Designing a minibinder against Entomoplasmatales dihydrofolate reductase

This site asks a binder to satisfy several kinds of chemistry at once. Its loops present backbone groups and amide side chains that need hydrogen-bond partners, while hydrophobic side chains lie among lysines on the neighbouring helical surface. The target is dihydrofolate reductase from Entomoplasmatales, and the binder is a 92-residue miniprotein. All structures and outcomes here are computed, so even a convincing effect on binding remains an unmeasured prediction.

Target sequence: MIKLVWAQSMNGVIAKDNNLPWNIKEEMQHFVKTTINHDVLMGRKTWDSLYQKPLKHRKNIVLSHQKNLQLPEGVLLISDLNNFIKPYQNSSKELIVIGGREVFDLVLPYADELIVSYIKDNYVGDIYAPNINSDEWHSTSVEPHLLFDVVTYVRNS

Starting binder sequence: MKEEVKEQILKQAEKVIEEFGSKDFDKDFDFKIPEENSDSAEDLQGSKPFESDDGDNYIYFAELLNEEGDLDVTVMDADTGEVVKEKFIKAN

This is the structural model for those sequences.
Amino acid sequence: MIKLVWAQSMNGVIAKDNNLPWNIKEEMQHFVKTTINHDVLMGRKTWDSLYQKPLKHRKNIVLSHQKNLQLPEGVLLISDLNNFIKPYQNSSKELIVIGGREVFDLVLPYADELIVSYIKDNYVGDIYAPNINSDEWHSTSVEPHLLFDVVTYVRNS
Amino acid sequence: MKEEVKEQILKQAEKVIEEFGSKDFDKDFDFKIPEENSDSAEDLQGSKPFESDDGDNYIYFAELLNEEGDLDVTVMDADTGEVVKEKFIKAN
């Protein structure tokens, strides 16, 4: 079971200068609740952007081609995505992908669910969310909040 | 004006962090102001991650509520997402 989890502005921004352009408490709570007790995959730039790392109560996995990357004890470095994700395919074992854009693009063909927070505003940014093709994906739920909505997508049959 | 509010947020954050027994002042306070082309721009928001003496992770959030400088302050457990403190701070 492979899930992609991200937050984007109404105009599709997910980052500015390797950081979130917003500070929304309730969206951070949603992120923690969605990812806690799961295996979490991220790219090296996303790893670098975390204020408090490794993410506690989660197996942290960093995708990077940097072979000498120094990571804390218990954080897994991978460079071969396709072999790494095989145990999660056709399995009840869950992998949550939290970014960035390049890692989303690499994993999207294998993803079963997308869990997307839509921030109710436009922001200036330099990194944009992947396109969700309506021929391939449909929404199954919308969880409304004051400053954002969480939309869950599954693949079309 | 926004610099004065930032100073008030920093001063309040330090007091709250000390109440949790933390002396972790090494982490930067992350101020994010929506850009001028944001439909909801103008609100000053700030956050500061910190660690208690017991090693528990928290995030301090502050939001400017009005032109008078009133703040809504929240401390969240960064590992569970639970709000452990919420306080309204009235400006002088």

Each variant is made from, and compared with, the best design so far, called the reference. Substitutions always refer to the binder.

With F50Y, in the second strand, the modelled interface deteriorates sharply. Binder Phe50 hydrogen-bonds through its backbone to target Gln52, whereas the tyrosine variant has no reliable bound arrangement. Tyrosine offers the same backbone groups, so that contact does not explain the result. The added hydroxyl may be poorly accommodated within the binder.

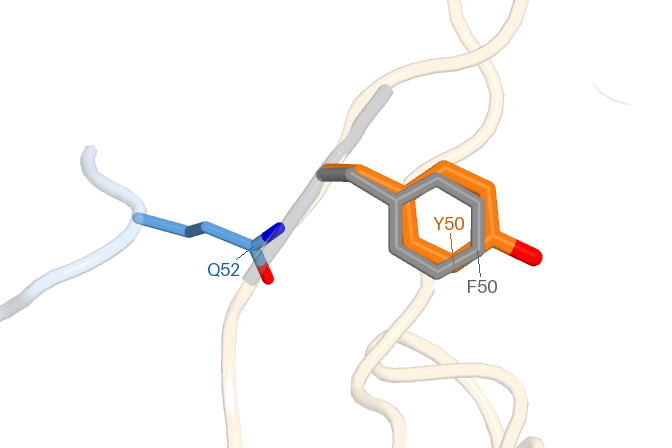
F50Y beside target Gln52, with the old side chain in gray, the new one in orange and the target's residues in blue. The close-ups each come from a single predicted structure, whose polar contacts are dashed; the description keeps to bonds found in a majority of the models.

The loop substitution T80V gives a predicted gain. Threonine only grazes target Val32, Lys33 and Ile36, while valine packs against Ile36. Exchanging a hydroxyl for a methyl preserves the branched shape and plausibly suits this nonpolar neighbour. Elsewhere, binder Ile59 now packs against target Met28 and binder Glu82 forms a salt bridge with target Lys33, although binder Glu35 loses its contacts with target Lys16 and Val124. This variant becomes the reference.

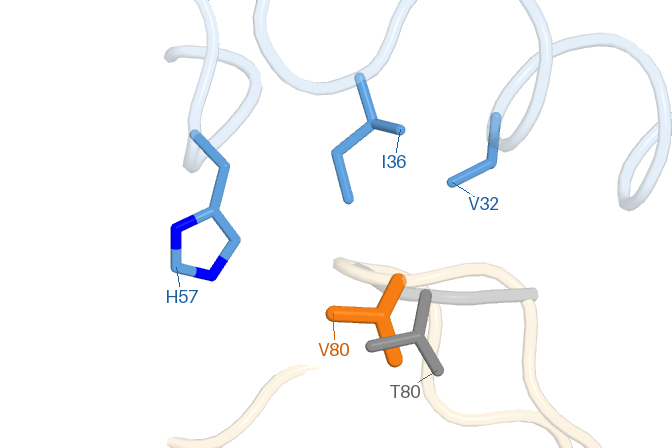
T80V with target Val32, Ile36 and His57.

Combining A41L, E42D, Y58F and F61E ranks far worse, and the model cannot place the binder with confidence. In the reference, loop residues Ala41 and Glu42 lie by target Leu147 and Tyr123 respectively, with Glu42 also near the like charge of target Asp121. On the third strand, the Tyr58 backbone bonds to target Gln52, and Phe61 packs against target Lys25. Losing that ring could be costly, but no single substitution can be blamed.

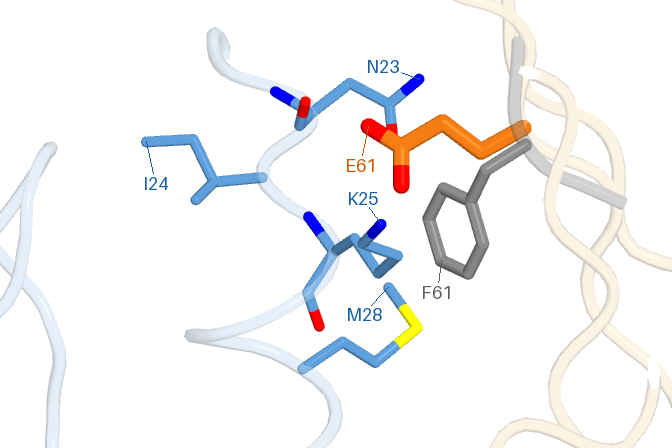
F61E near target Asn23, Ile24, Lys25 and Met28, with the variant overlaid on the reference pose.

A large predicted loss follows A41E, E42P, M76Q and G81A, again without a dependable pose. Binder Met76, on the fourth strand, had packed against target Gln29, and Gly81, on the fifth, had made a backbone hydrogen bond to it. The variant alters both partners of Gln29 while putting a rigid proline into a loop, and these effects cannot be separated.

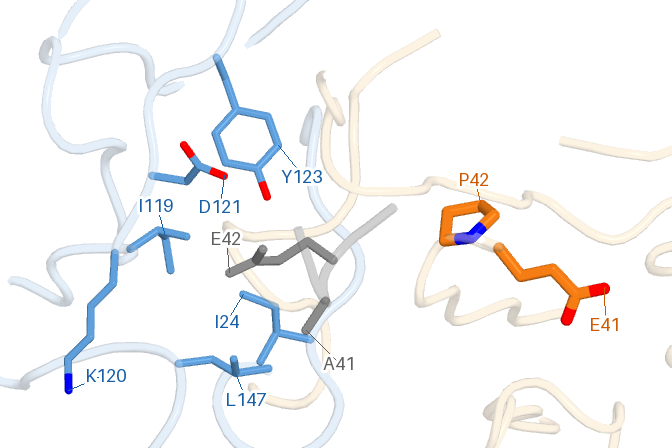
E42P and A41E near target Ile119, Asp121, Tyr123 and Leu147, with the variant overlaid on the reference pose.

Together, K32T, F61W, T74D and M76A are expected to reduce affinity greatly. In the reference, binder Lys32 on the first strand rests against target Pro21, Phe61 and Thr74 against target Lys25, and Met76 against target Gln29. Thr74 also hydrogen-bonds to Lys25. Aspartate might seem a natural partner for that lysine, but with so much packing altered, no convincing complex emerges in which to judge it.

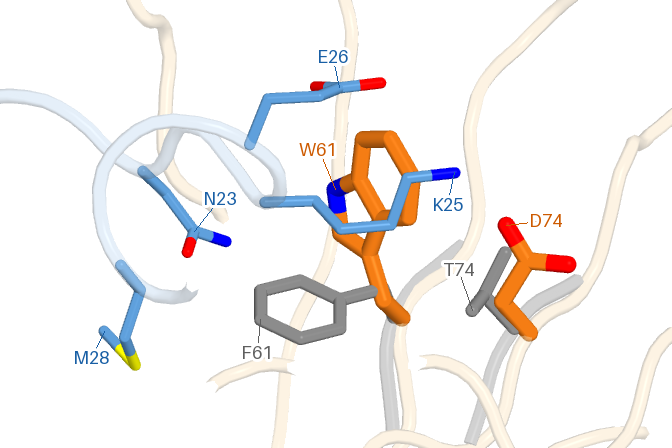
F61W and T74D near target Asn23, Lys25, Glu26 and Met28, with the variant overlaid on the reference pose.

Predicted affinity decreases steeply with N57S, on the third strand. Asparagine packs against target Gln52, while the shorter serine only brushes Gln52 and Lys56. Binder Glu35 regains its packing with target Val124, but this does not compensate. Position 57 appears to need enough reach to lie against the glutamine.

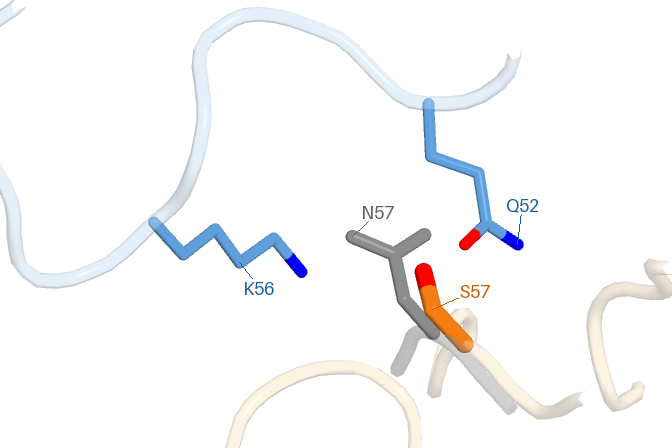
N57S with target Gln52 and Lys56.

A78G ranks far worse and leaves the binding pose uncertain. This loop alanine makes only slight contact with target Val32, Gln52 and Arg58, which hardly accounts for so large an effect. Glycine may loosen the loop that carries binder Asp79 and Val80.

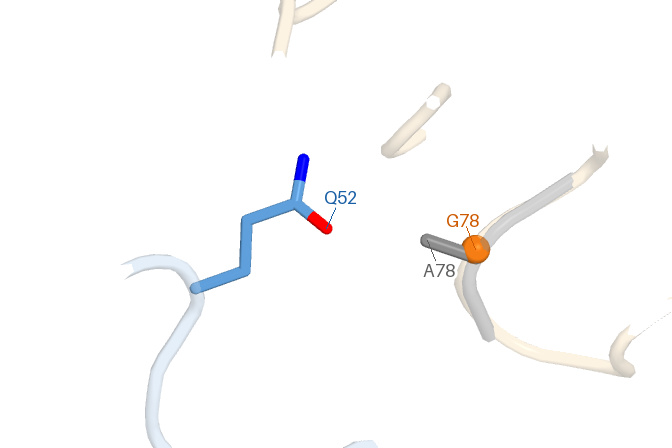
A78G beside target Gln52.

The set E42A, P49R and D79F brings a large predicted loss, with no trustworthy placement of the binder. Alanine removes the like charge near target Asp121, but the other positions have much to lose. Binder Pro49, on the second strand, had packed against target Tyr51 and Gln52. Binder Asp79 had packed and formed a salt bridge with target Lys56, and its backbone had bonded to target Arg58. Phenylalanine cannot supply the charge pair, though its share of the loss is unknown.

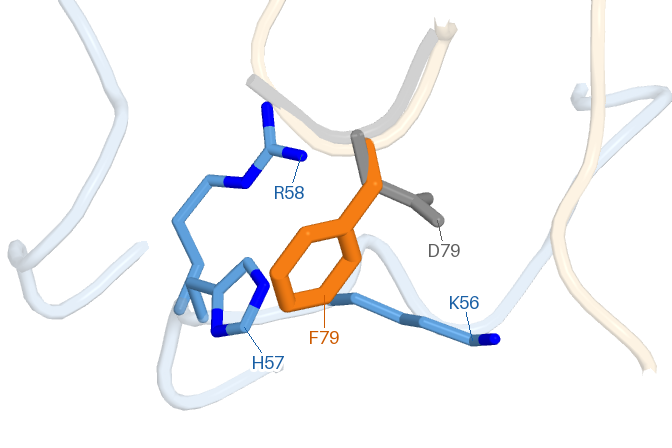
D79F near target Lys56, His57 and Arg58, with the variant overlaid on the reference pose.

For D30Q, K32W, Q45Y and D79S, the modelled interface deteriorates severely and no pose is well supported. In the reference, binder Asp30 bonds through its backbone to target Asn23, and binder Gln45 lightly touches target Asn23, Ile24 and Leu147. Large rings at positions 32 and 45 may crowd this region, while serine at 79 gives up the charge facing target Lys56. Either could contribute.

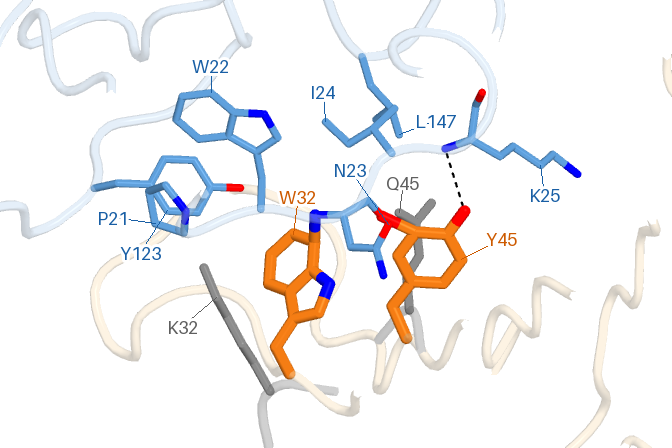
K32W and Q45Y with target Pro21, Trp22, Asn23, Ile24 and Leu147.

V80F is expected to reduce affinity. Phenylalanine keeps the packing with target Ile36 and extends to target His57, but the salt bridges from binder Asp79 to target Lys56 and from binder Glu82 to target Lys33 disappear. The larger ring probably displaces its neighbours, suggesting that this position suits a hydrophobic side chain of modest size.

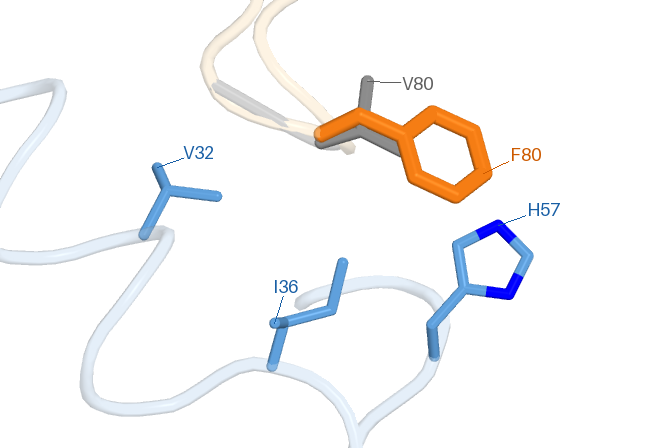
V80F with target Val32, Ile36 and His57.

With G81Y, predicted affinity decreases greatly. The backbone hydrogen bond from binder Gly81 to target Gln29 gives way to a model with no settled binding mode. Such a close backbone approach may leave no room for a side chain, which would also fit the earlier combination containing alanine here.

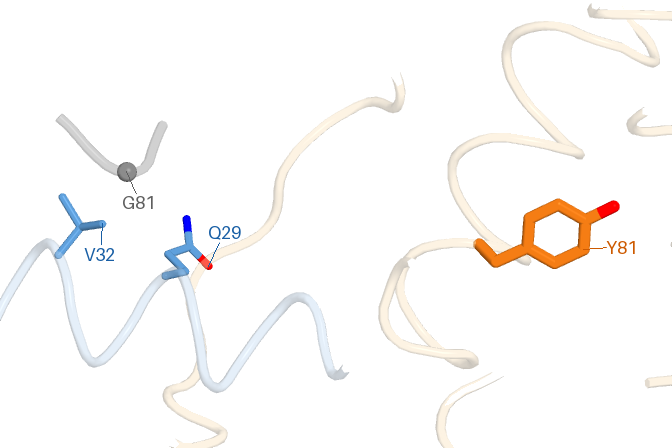
G81Y near target Gln29 and Val32, with the variant overlaid on the reference pose.

The variant carrying E42Q, Y58W, D72A and V80S ranks far worse, and its placement is unreliable. Glutamine neutralizes the charge near target Asp121, tryptophan enlarges a residue whose backbone bonds to target Gln52, and alanine replaces an aspartate that only grazes target Lys25. Serine removes the nonpolar surface that met target Ile36. That loss would fit the earlier results at position 80, but it is not isolated here.

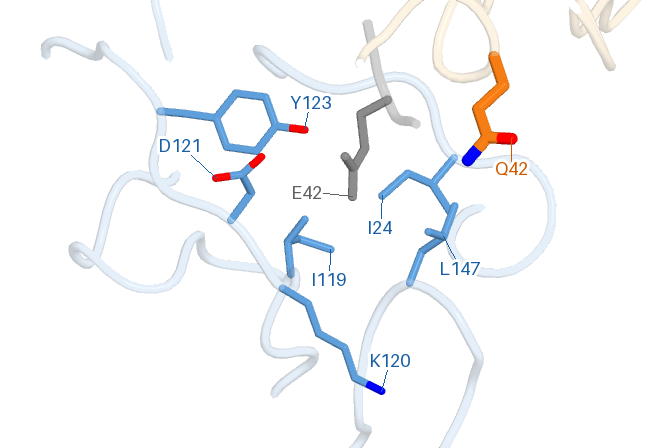
E42Q near target Lys120, Asp121, Tyr123 and Leu147, with the variant overlaid on the reference pose.

With P34T, E35G, Q45S and D72E, the modelled interface improves. Binder Pro34 has no consistent target contact in the reference, whereas threonine packs against target Trp22 and hydrogen-bonds to target Asn23. On the fourth strand, Glu72 forms a salt bridge with target Lys25, plausibly because it reaches further than aspartate. Ser45 only skims Asn23, and position 35 has no lasting contact before or after. Binder Lys32 also gains hydrogen bonds to the Trp22 backbone and, through its own backbone, to Asn23, although binder Glu63 now sits near the like charge of target Glu26. The credit cannot be divided, and all four substitutions enter the new reference.

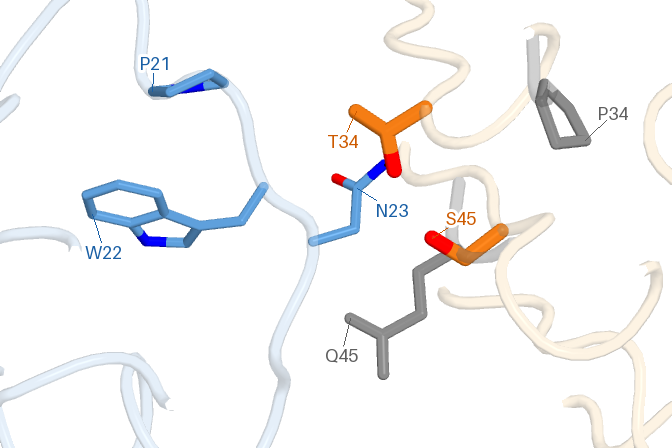
P34T and Q45S near target Pro21, Trp22 and Asn23, with the old binder overlaid on the new pose.

I59F, F61L, E63I and G81R together produce a large predicted loss and no credible complex. In the reference, binder Ile59 packs against target Met28, Phe61 against target Lys25 and Met28, and Glu63 forms a salt bridge with Lys25. Isoleucine at 63 removes that attraction along with any repulsion from target Glu26. Arginine at 81 may obstruct the approach to target Gln29, as inferred for tyrosine, but the third-strand changes could matter too.

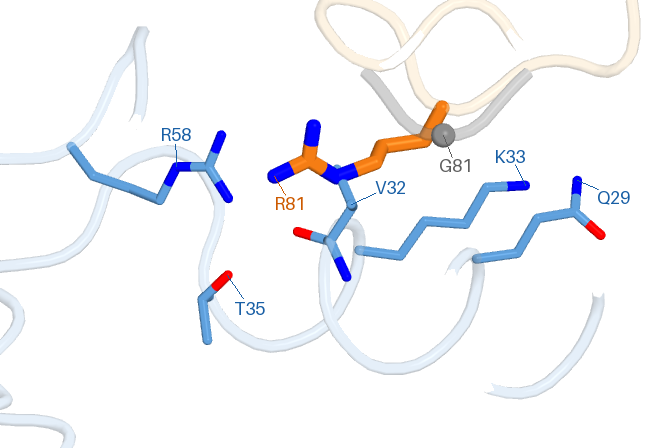
G81R near target Gln29, Val32, Lys33 and Arg58, with the variant overlaid on the reference pose.

The combination F25E, G46A and F61Y is expected to enhance affinity. Binder position 25, in a loop, has no persistent target contact as either residue, and position 46 only grazes target Asn23 in both designs. Tyr61 keeps the packing against target Lys25 but loses that with Met28. These contacts do not explain the gain, which might arise within the binder itself. The variant becomes the reference.

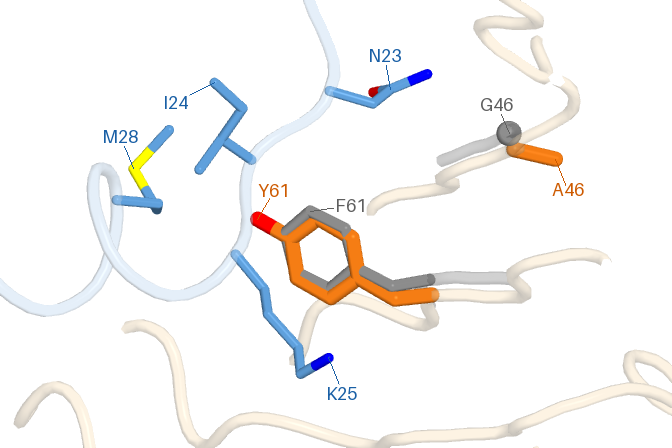
F61Y and G46A with target Asn23, Ile24, Lys25 and Met28.

This design is the best overall, ranking far better than the start with a confidently predicted interface. It carries F25E, P34T, E35G, Q45S, G46A, F61Y, D72E and V80 from T80V.

Final binder sequence: MKEEVKEQILKQAEKVIEEFGSKDEDKDFDFKITGENSDSAEDLSASKPFESDDGDNYIYYAELLNEEGDLEVTVMDADVGEVVKEKFIKAN

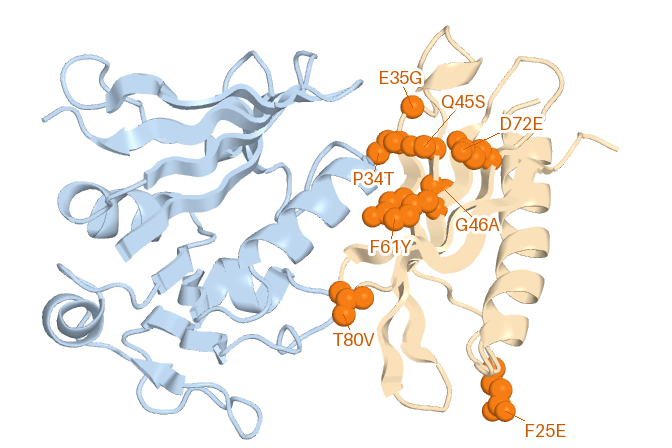
The final complex, with the target in pale blue, the binder in pale orange and side chains that differ from the start as orange spheres.

The predictions favor a binder that combines close backbone contacts with carefully sized side chains. Target Leu20, Trp22 and Asn23 take hydrogen bonds from binder Lys32, with Thr34 and Ser47 also bonding to Asn23. Target Gln52 is held by the backbones of binder Phe50 and Tyr58 and by packing from Pro49 and Asn57. Target Lys25 is met by an aromatic ring at binder position 61, packing from Thr74 and Met76, and glutamates at 63 and 72. Binder Ile59 covers target Met28, a compact hydrophobic residue at 80 suits target Ile36, and binder Glu82 pairs with target Lys33.

The clearest things to avoid, since each gives a predicted loss on its own, are a hydroxyl on binder Phe50, shortening Asn57 to serine, glycine at 78, and aromatic bulk at 80 or 81. Glycine remains the favored residue at 81, where the binder backbone meets target Gln29. Preferences drawn only from combined substitutions are more tentative.